The binder covers a mixed surface on a C-methyltransferase domain-containing protein from Parablautia intestinalis. A leucine-rich stretch of helix offers hydrophobic contact, while a neighbouring helix, strand and loops present aromatic and charged side chains.

Target sequence: MTIIGLILFYNKEKTFYKKSIERKSLRMEKFWSYFSVLDRWLKLKENNQKLDKCLKDLGYERVAVYGLGKLGEHLIAELENSQVKVICGIDQNINKGLGDIVTFCVGDKLPDIDVVIVTPVHDFYEIRDKLKAYVKCDIISLDEIVLRSELMKGLK

Starting minibinder, 93 residues: DKKLKILEEIAKILFEIFIKALKKAIKKLKKKKKEELIKRLKYYREMFIRRYRRLIKRLSNSGGSEEEIIRKVIKFVIIDFLIMIEDLLQRLQ

Here is the predicted structure of the unmutated complex.
Amino acid sequence: MTIIGLILFYNKEKTFYKKSIERKSLRMEKFWSYFSVLDRWLKLKENNQKLDKCLKDLGYERVAVYGLGKLGEHLIAELENSQVKVICGIDQNINKGLGDIVTFCVGDKLPDIDVVIVTPVHDFYEIRDKLKAYVKCDIISLDEIVLRSELMKGLK
Amino acid sequence: DKKLKILEEIAKILFEIFIKALKKAIKKLKKKKKEELIKRLKYYREMFIRRYRRLIKRLSNSGGSEEEIIRKVIKFVIIDFLIMIEDLLQRLQ
Repeated sequence: MTIIGLILFYNKEKTFYKKSIERKSLRMEKFWSYFSVLDRWLKLKENNQKLDKCLKDLGYERVAVYGLGKLGEHLIAELENSQVKVICGIDQNINKGLGDIVTFCVGDKLPDIDVVIVTPVHDFYEIRDKLKAYVKCDIISLDEIVLRSELMKGLK
Repeated sequence: DKKLKILEEIAKILFEIFIKALKKAIKKLKKKKKEELIKRLKYYREMFIRRYRRLIKRLSNSGGSEEEIIRKVIKFVIIDFLIMIEDLLQRLQ
């Protein structure tokens, strides 16, 4: 093993540690984004506010939910029996269907919808860029709707 | 019709003044952070334009008074602005 081999090994170890730190930082950002959304959403529910009014004010009545994890499940439940209809779900894992909601993969032809609400809020811009190739409707993030609902109450 | 056109021009002017100020502040940032903020600004500009056009169409059909329409448009613009500000401030932290 030569001096060149030791230099290559050192650089490989340094690169590995940088990537590990970056992964942990990204996981923390994800958790903080989800915590922030849930905290604001909980405050809205404590004040008997639901997200459907905000969506209606933006002109959205027929919604697709991207991401059927915990945030997606809560969003679908909140919109149940409201004037905003969840038409379908979109998820990379087709087996994640929730209740009676028809689920599609990215790239499938969707029924008529007014908006896609993206629930993996930490990845919103990357998901939106991908979805723009397949849908013509608005694509928005769940955290924006939660924040907008809070601001609507605060402005008289 | 003439008042809705005036409101559209005011909204465009206010939004462009804000974007110009943000671009100046962004020039001081590192390349990676600058690219992220530019992407977010493009999103907010696109969504403002799309939502504003839809709002005006709906309000024109609603039969509300002129004062009610103006108030709703101003509130809409303020809310979009505050959302953009909060997002950008969080990324600058």

All structures and outcomes here are model predictions, untested by experiment.

The binder's helix 2 runs across target Tyr125, Asp138 and Tyr60, largely using charged residues. Its helix 3 rests against target Leu147, Arg148, Leu151, Met152 and Leu155. Each trial makes mutations in the best binder so far, called the parent sequence, and only an improvement replaces it.

## Trial 1

Problem: Is the predicted effect of Arg40Ile+Arg50Leu+Arg54Met+Ile79Lys on affinity positive, negative or null?

Solution: Strongly negative. The variant has no reliable modelled placement, so only the parent's contacts offer clues. Binder Arg50 and Arg54 pair with target Asp138, which uncharged replacements cannot do. Lys79 also brings positive charge to a hydrophobic site beside target Arg148. Any of these changes may contribute.

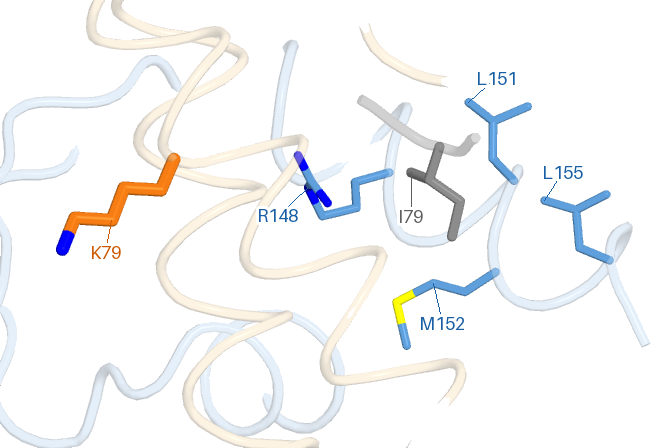
Ile79Lys overlaid on the parent's pose near target Arg148, Leu151, Met152 and Leu155, with the old side chain gray, the new orange and target residues blue. Dashes in these pictures mark polar contacts in a single prediction; only those that persist from model to model count as bonds in the text.

## Trial 2

Problem: Is predicted binding lower or higher after Lys39Glu+Arg40Lys+Arg54Gln+Ile79Phe?

Solution: Lower. Binder position 39 trades a salt bridge with target Asp129 for a like-charge encounter. Gln54 only grazes target Tyr60 and Asp138, giving up arginine's hydrogen bonds and salt bridge. Lys40 and Phe79 keep their predecessors' partners, so the lost charge pairing seems the likelier cause.

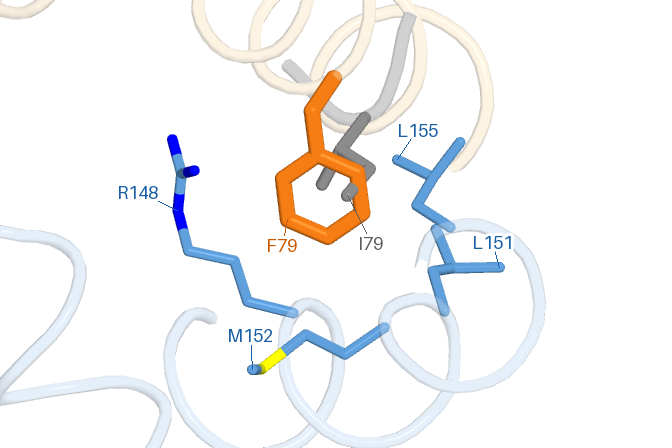
Ile79Phe beside target Arg148, Leu151, Met152 and Leu155.

## Trial 3

Problem: Is the Ile83Val+Gln93Asn variant worth pursuing for binding?

Solution: Yes, it is predicted to bind better and becomes the parent sequence. In helix 3, the smaller Val83 keeps target Leu147 and Arg148 and exchanges Glu144 for Leu151, a more natural partner for a hydrophobic group. Binder position 93, at the chain's end, has no lasting target contact either way. A better fit at 83 is plausible, though not isolated.

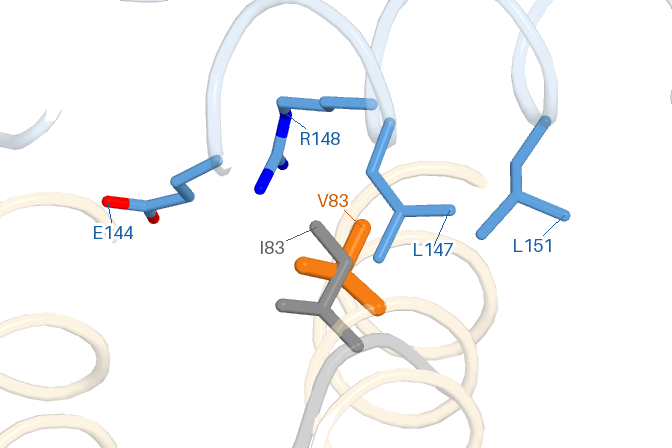
Ile83Val among target Glu144, Leu147, Arg148 and Leu151.

## Trial 4

Problem: Does Lys32Leu+Arg40Lys+Lys75Glu+Phe76Leu sacrifice predicted binding strength?

Solution: Yes, a great deal. Local changes explain little: binder position 32 stays off the target, Lys40 still leans on target Tyr125, and positions 75 and 76 had only glancing contacts. Elsewhere, binder Arg51 and Arg58 lose hydrogen bonds and Glu86 loses its salt bridge to the target's own Arg40, suggesting a wider shift.

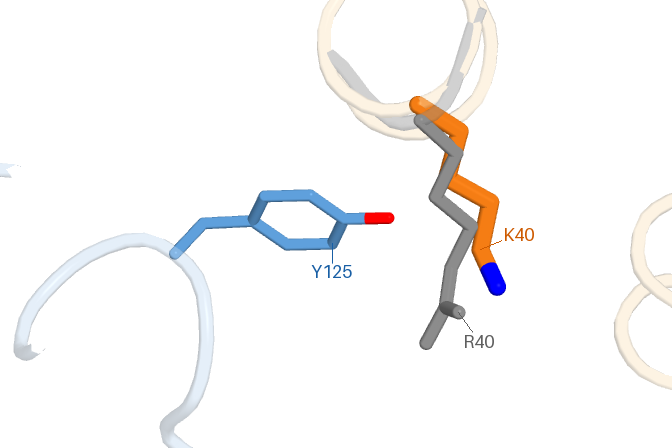
Binder Arg40Lys beside target Tyr125.

## Trial 5

Problem: Is the Arg40Asn+Arg51Gln+Ile78Met+Val83Leu variant expected to bind less or more avidly than the parent sequence?

Solution: Far less avidly, and its position on the target is uncertain. In the parent, binder Arg40 lies against target Tyr125, Arg51 pairs with target Glu144, and Ile78 brushes target Leu155. Leu83 might crowd the site valine fills, but no single mutation can be blamed.

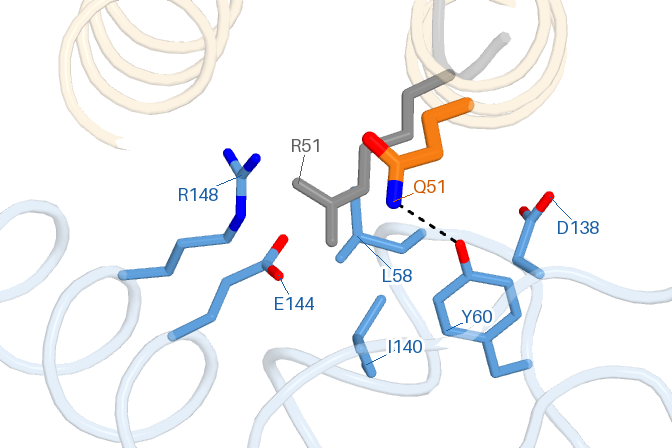
Arg51Gln near target Leu58, Tyr60, Asp138, Glu144 and Arg148.

## Trial 6

Problem: Is predicted binding worse or better with Phe76Tyr+Asp80Pro+Leu82Ile+Val83Glu?

Solution: Much worse, with no dependable model of the complex. Pro80 removes the carboxylate that pairs with target Arg148 and probably distorts helix 3. Glu83 puts a charge where valine meets target Leu147 and Leu151. The other two mutations are conservative and affect lightly engaged positions.

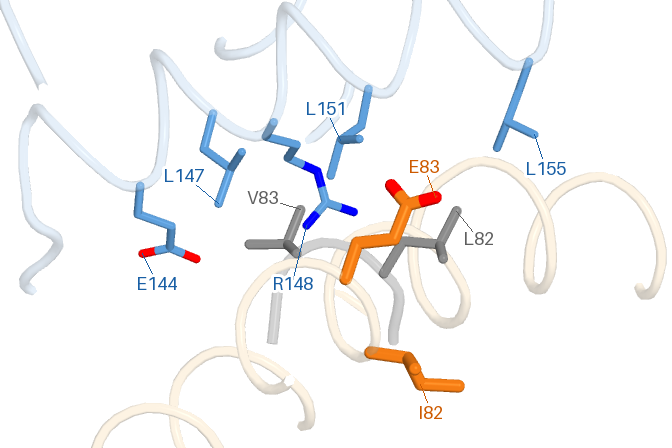
Val83Glu and Leu82Ile overlaid on the parent's pose near target Glu144, Leu147, Arg148, Leu151 and Leu155.

## Trial 7

Problem: Is the predicted effect of Lys12Ile+Lys31Gly+Tyr44His+Glu86Ile on affinity positive, negative or null?

Solution: Positive, and all four mutations enter the parent sequence. Ile86 gives up the salt bridge to target Arg40 but stays against target Leu147, which a nonpolar side chain may suit better. Binder positions 12 and 31 are off the interface, and His44 only skims target Tyr125. Binder Arg51 and Arg54 shed some contacts, so the source of the gain is unclear.

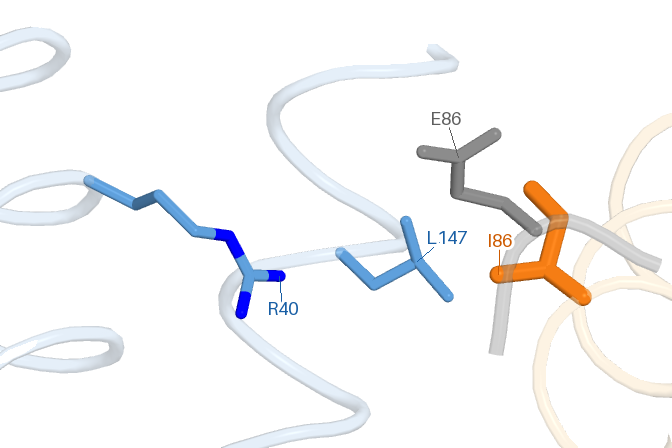
Glu86Ile beside target Arg40 and Leu147.

## Trial 8

Problem: Is predicted binding lower or higher after Arg50Asn+Arg51Lys?

Solution: Lower. Lys51 preserves arginine's contacts, including the salt bridge to target Glu144. Asn50 hydrogen-bonds to target Asp138 but loses both the salt bridge there and the bond to the target's Lys136 backbone. This points to a need for length and charge at binder position 50.

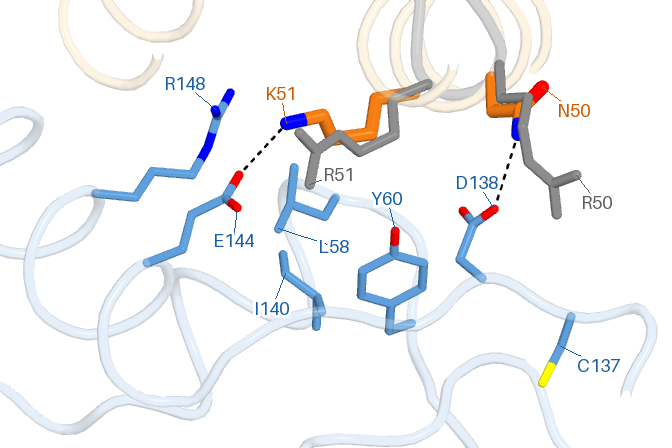
Arg51Lys and Arg50Asn near target Leu58, Tyr60, Asp138 and Glu144.

## Trial 9

Problem: Is the Arg54Ser+Ile79Met+Ile86Phe+Asp87Leu variant worth pursuing for binding?

Solution: No, it is predicted to bind worse. In helix 3, Met79 and Phe86 both reach target Leu151, and Leu87 settles against target Glu144 and Leu147. However, short Ser54 loses the bonds to target Tyr60 and Asp138, and binder Val83 lifts off target Glu144 and Leu147. The added hydrophobic contact apparently does not compensate.

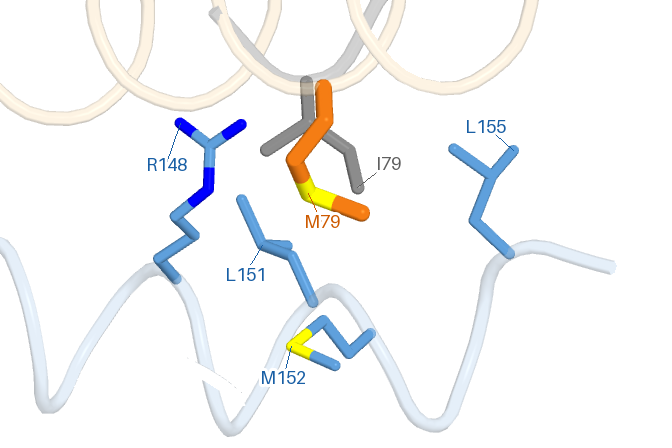
Ile79Met beside target Arg148, Leu151, Met152 and Leu155.

## Trial 10

Problem: Does Arg40Lys+Tyr43Gln+Met47Phe+Asp80Glu sacrifice predicted binding strength?

Solution: Yes, severely. Binder Tyr43 nestles against target Phe124, Tyr125 and Arg128 and hydrogen-bonds to target Glu144, whereas Gln43 hardly engages. Phe47 leaves target Asp138, and binder Glu46 loses its salt bridges to target Arg128 and Lys132. Lys40 and Glu80 keep their partners, so the damage probably centres on this middle stretch of helix 2.

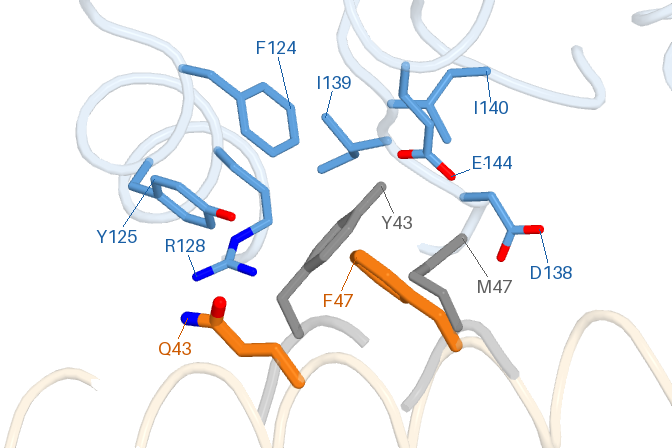
Tyr43Gln and Met47Phe near target Phe124, Tyr125, Arg128, Asp138 and Glu144.

## Trial 11

Problem: Is the Arg51Asn+Gly64Asp+Ile74Ala+Phe76Leu variant expected to bind less or more avidly than the parent sequence?

Solution: About equally avidly, so the parent sequence stands. Asn51 loses the salt bridge to target Glu144 but also removes a positive charge near target Arg148, while binder Arg54 gains contact with the target loop around Tyr60. These effects may cancel. Binder positions 64 and 74 are off the interface, and 76 remains marginal.

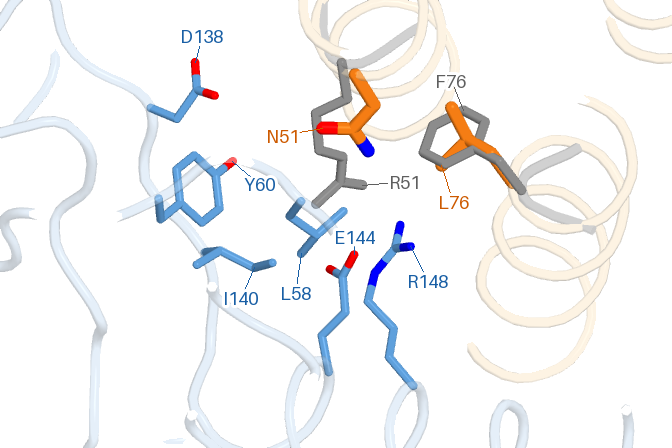
Arg51Asn and Phe76Leu near target Leu58, Tyr60, Glu144 and Arg148.

## Trial 12

Problem: Is predicted binding worse or better with Ala11Gly+Lys75Asn?

Solution: Neither; it is essentially unchanged. Binder position 11 lies in helix 1, without target contact. Lys75 has no lasting partner in this parent, and Asn75 merely brushes target Leu155, so little is at stake.

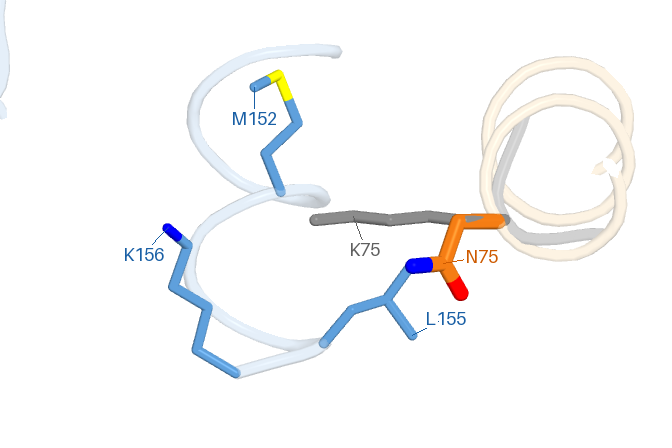
Lys75Asn near target Met152, Leu155 and Lys156.

## Trial 13

Problem: Is the predicted effect of Arg40Leu+Met47Arg+Lys75Leu+Ile79Phe on affinity positive, negative or null?

Solution: Strongly negative, and the variant cannot be placed with confidence. In the parent, binder Arg40, Met47 and Ile79 rest on target Tyr125, Asp138 and Met152, respectively. Arg47 might be repelled by nearby target Arg128, but without reliable new contacts the cause stays open.

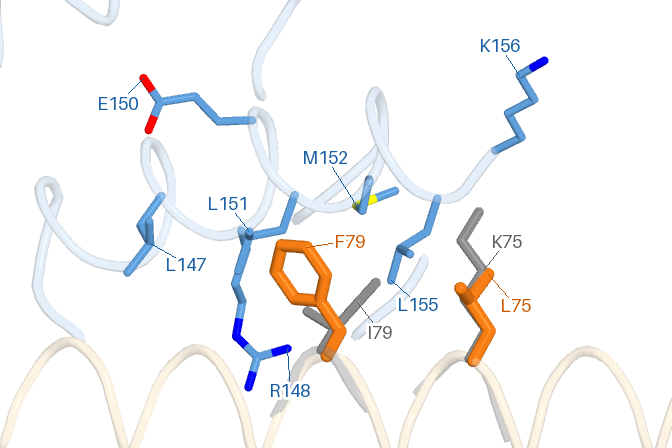
Ile79Phe and Lys75Leu overlaid on the parent's pose near target Arg148, Leu151, Met152 and Leu155.

## Trial 14

Problem: Is predicted binding lower or higher after Arg40Met+Met47Phe+Arg71Met+Asp80Glu?

Solution: Lower. Met40 keeps target Tyr125, Glu80 keeps the salt bridge to target Arg148, and binder position 71 stays clear. Phe47 lies against target Arg128 and Asp138, while neighbouring binder Arg50 loses its bond to the target's Lys136 backbone. A rigid ring may fit here less well than flexible methionine, although both Phe47 variants also carry Glu80 and lack binder Arg40.

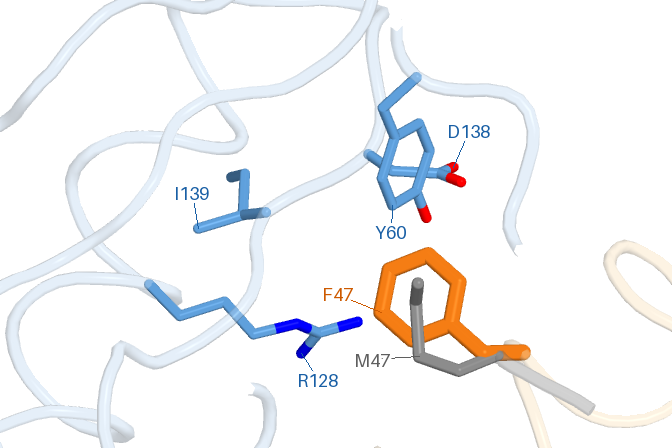
Met47Phe near target Tyr60, Arg128, Asp138 and Ile139.

## Trial 15

Problem: Is the Phe48His+Ile78Thr variant worth pursuing for binding?

Solution: Not for binding, which is predicted to stay about the same. Binder position 48 has no steady partner before or after. Thr78 touches target Leu155 more lightly than isoleucine does, suggesting that this edge contact contributes little.

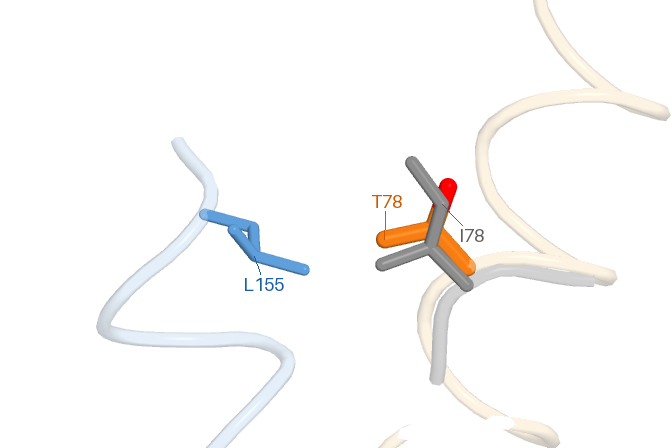
Ile78Thr beside target Leu155.

## Trial 16

Problem: Does Ile17Ala+Lys75Asn sacrifice predicted binding strength?

Solution: No, strength is roughly preserved, and the parent sequence is kept. Binder position 17 is off the interface, and Asn75 again just reaches target Leu155. Binder Arg51 slips off target Leu58 without apparent cost.

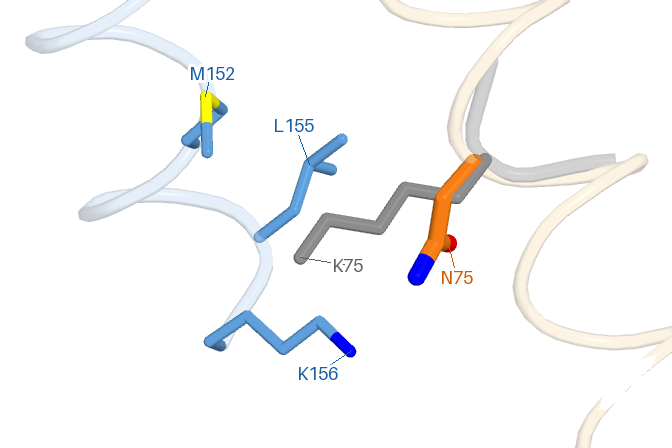
Lys75Asn near target Met152, Leu155 and Lys156.

## What the target wants

The best design comes from trial 7. It carries Lys12Ile+Lys31Gly+Tyr44His+Ile83Val+Glu86Ile+Gln93Asn and is predicted to bind far better than the start, with a confidently modelled interface.

Final sequence: DKKLKILEEIAIILFEIFIKALKKAIKKLKGKKKEELIKRLKYHREMFIRRYRRLIKRLSNSGGSEEEIIRKVIKFVIIDFLVMIIDLLQRLN

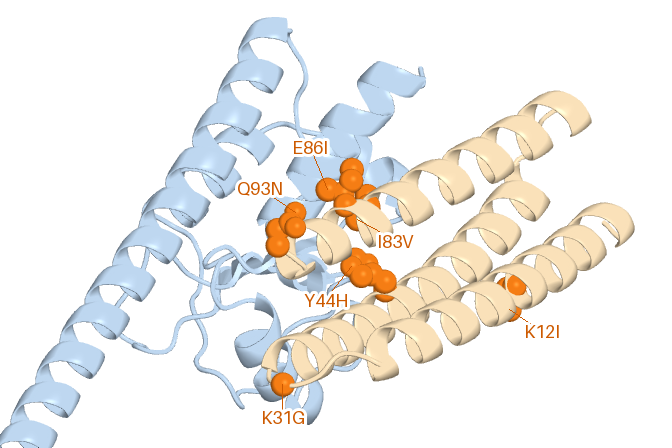
The final complex, with the target pale blue, the binder pale orange and side chains that differ from the start as orange spheres.

On binder helix 2, the predictions favor long, positive side chains at 50 and 54 for target Asp138, and aromatic Tyr43 against target Phe124, Tyr125 and Arg128. Lys39 and Glu46 complement the target's nearby charges. Binder Arg40 and Met47 are best retained: every variant replacing either fares worse, though always alongside other mutations.

On helix 3, they favor compact aliphatic residues, namely Ile79, Val83 and Ile86, along the target's leucine-rich helix, with Asp80 paired to target Arg148. Binder positions 51, 75, 76 and 78 tolerate some substitutions. The predictions argue against stripping the charges around target Asp138, placing charges in the hydrophobic patch, putting proline in helix 3, or adding bulk simply to make more contact.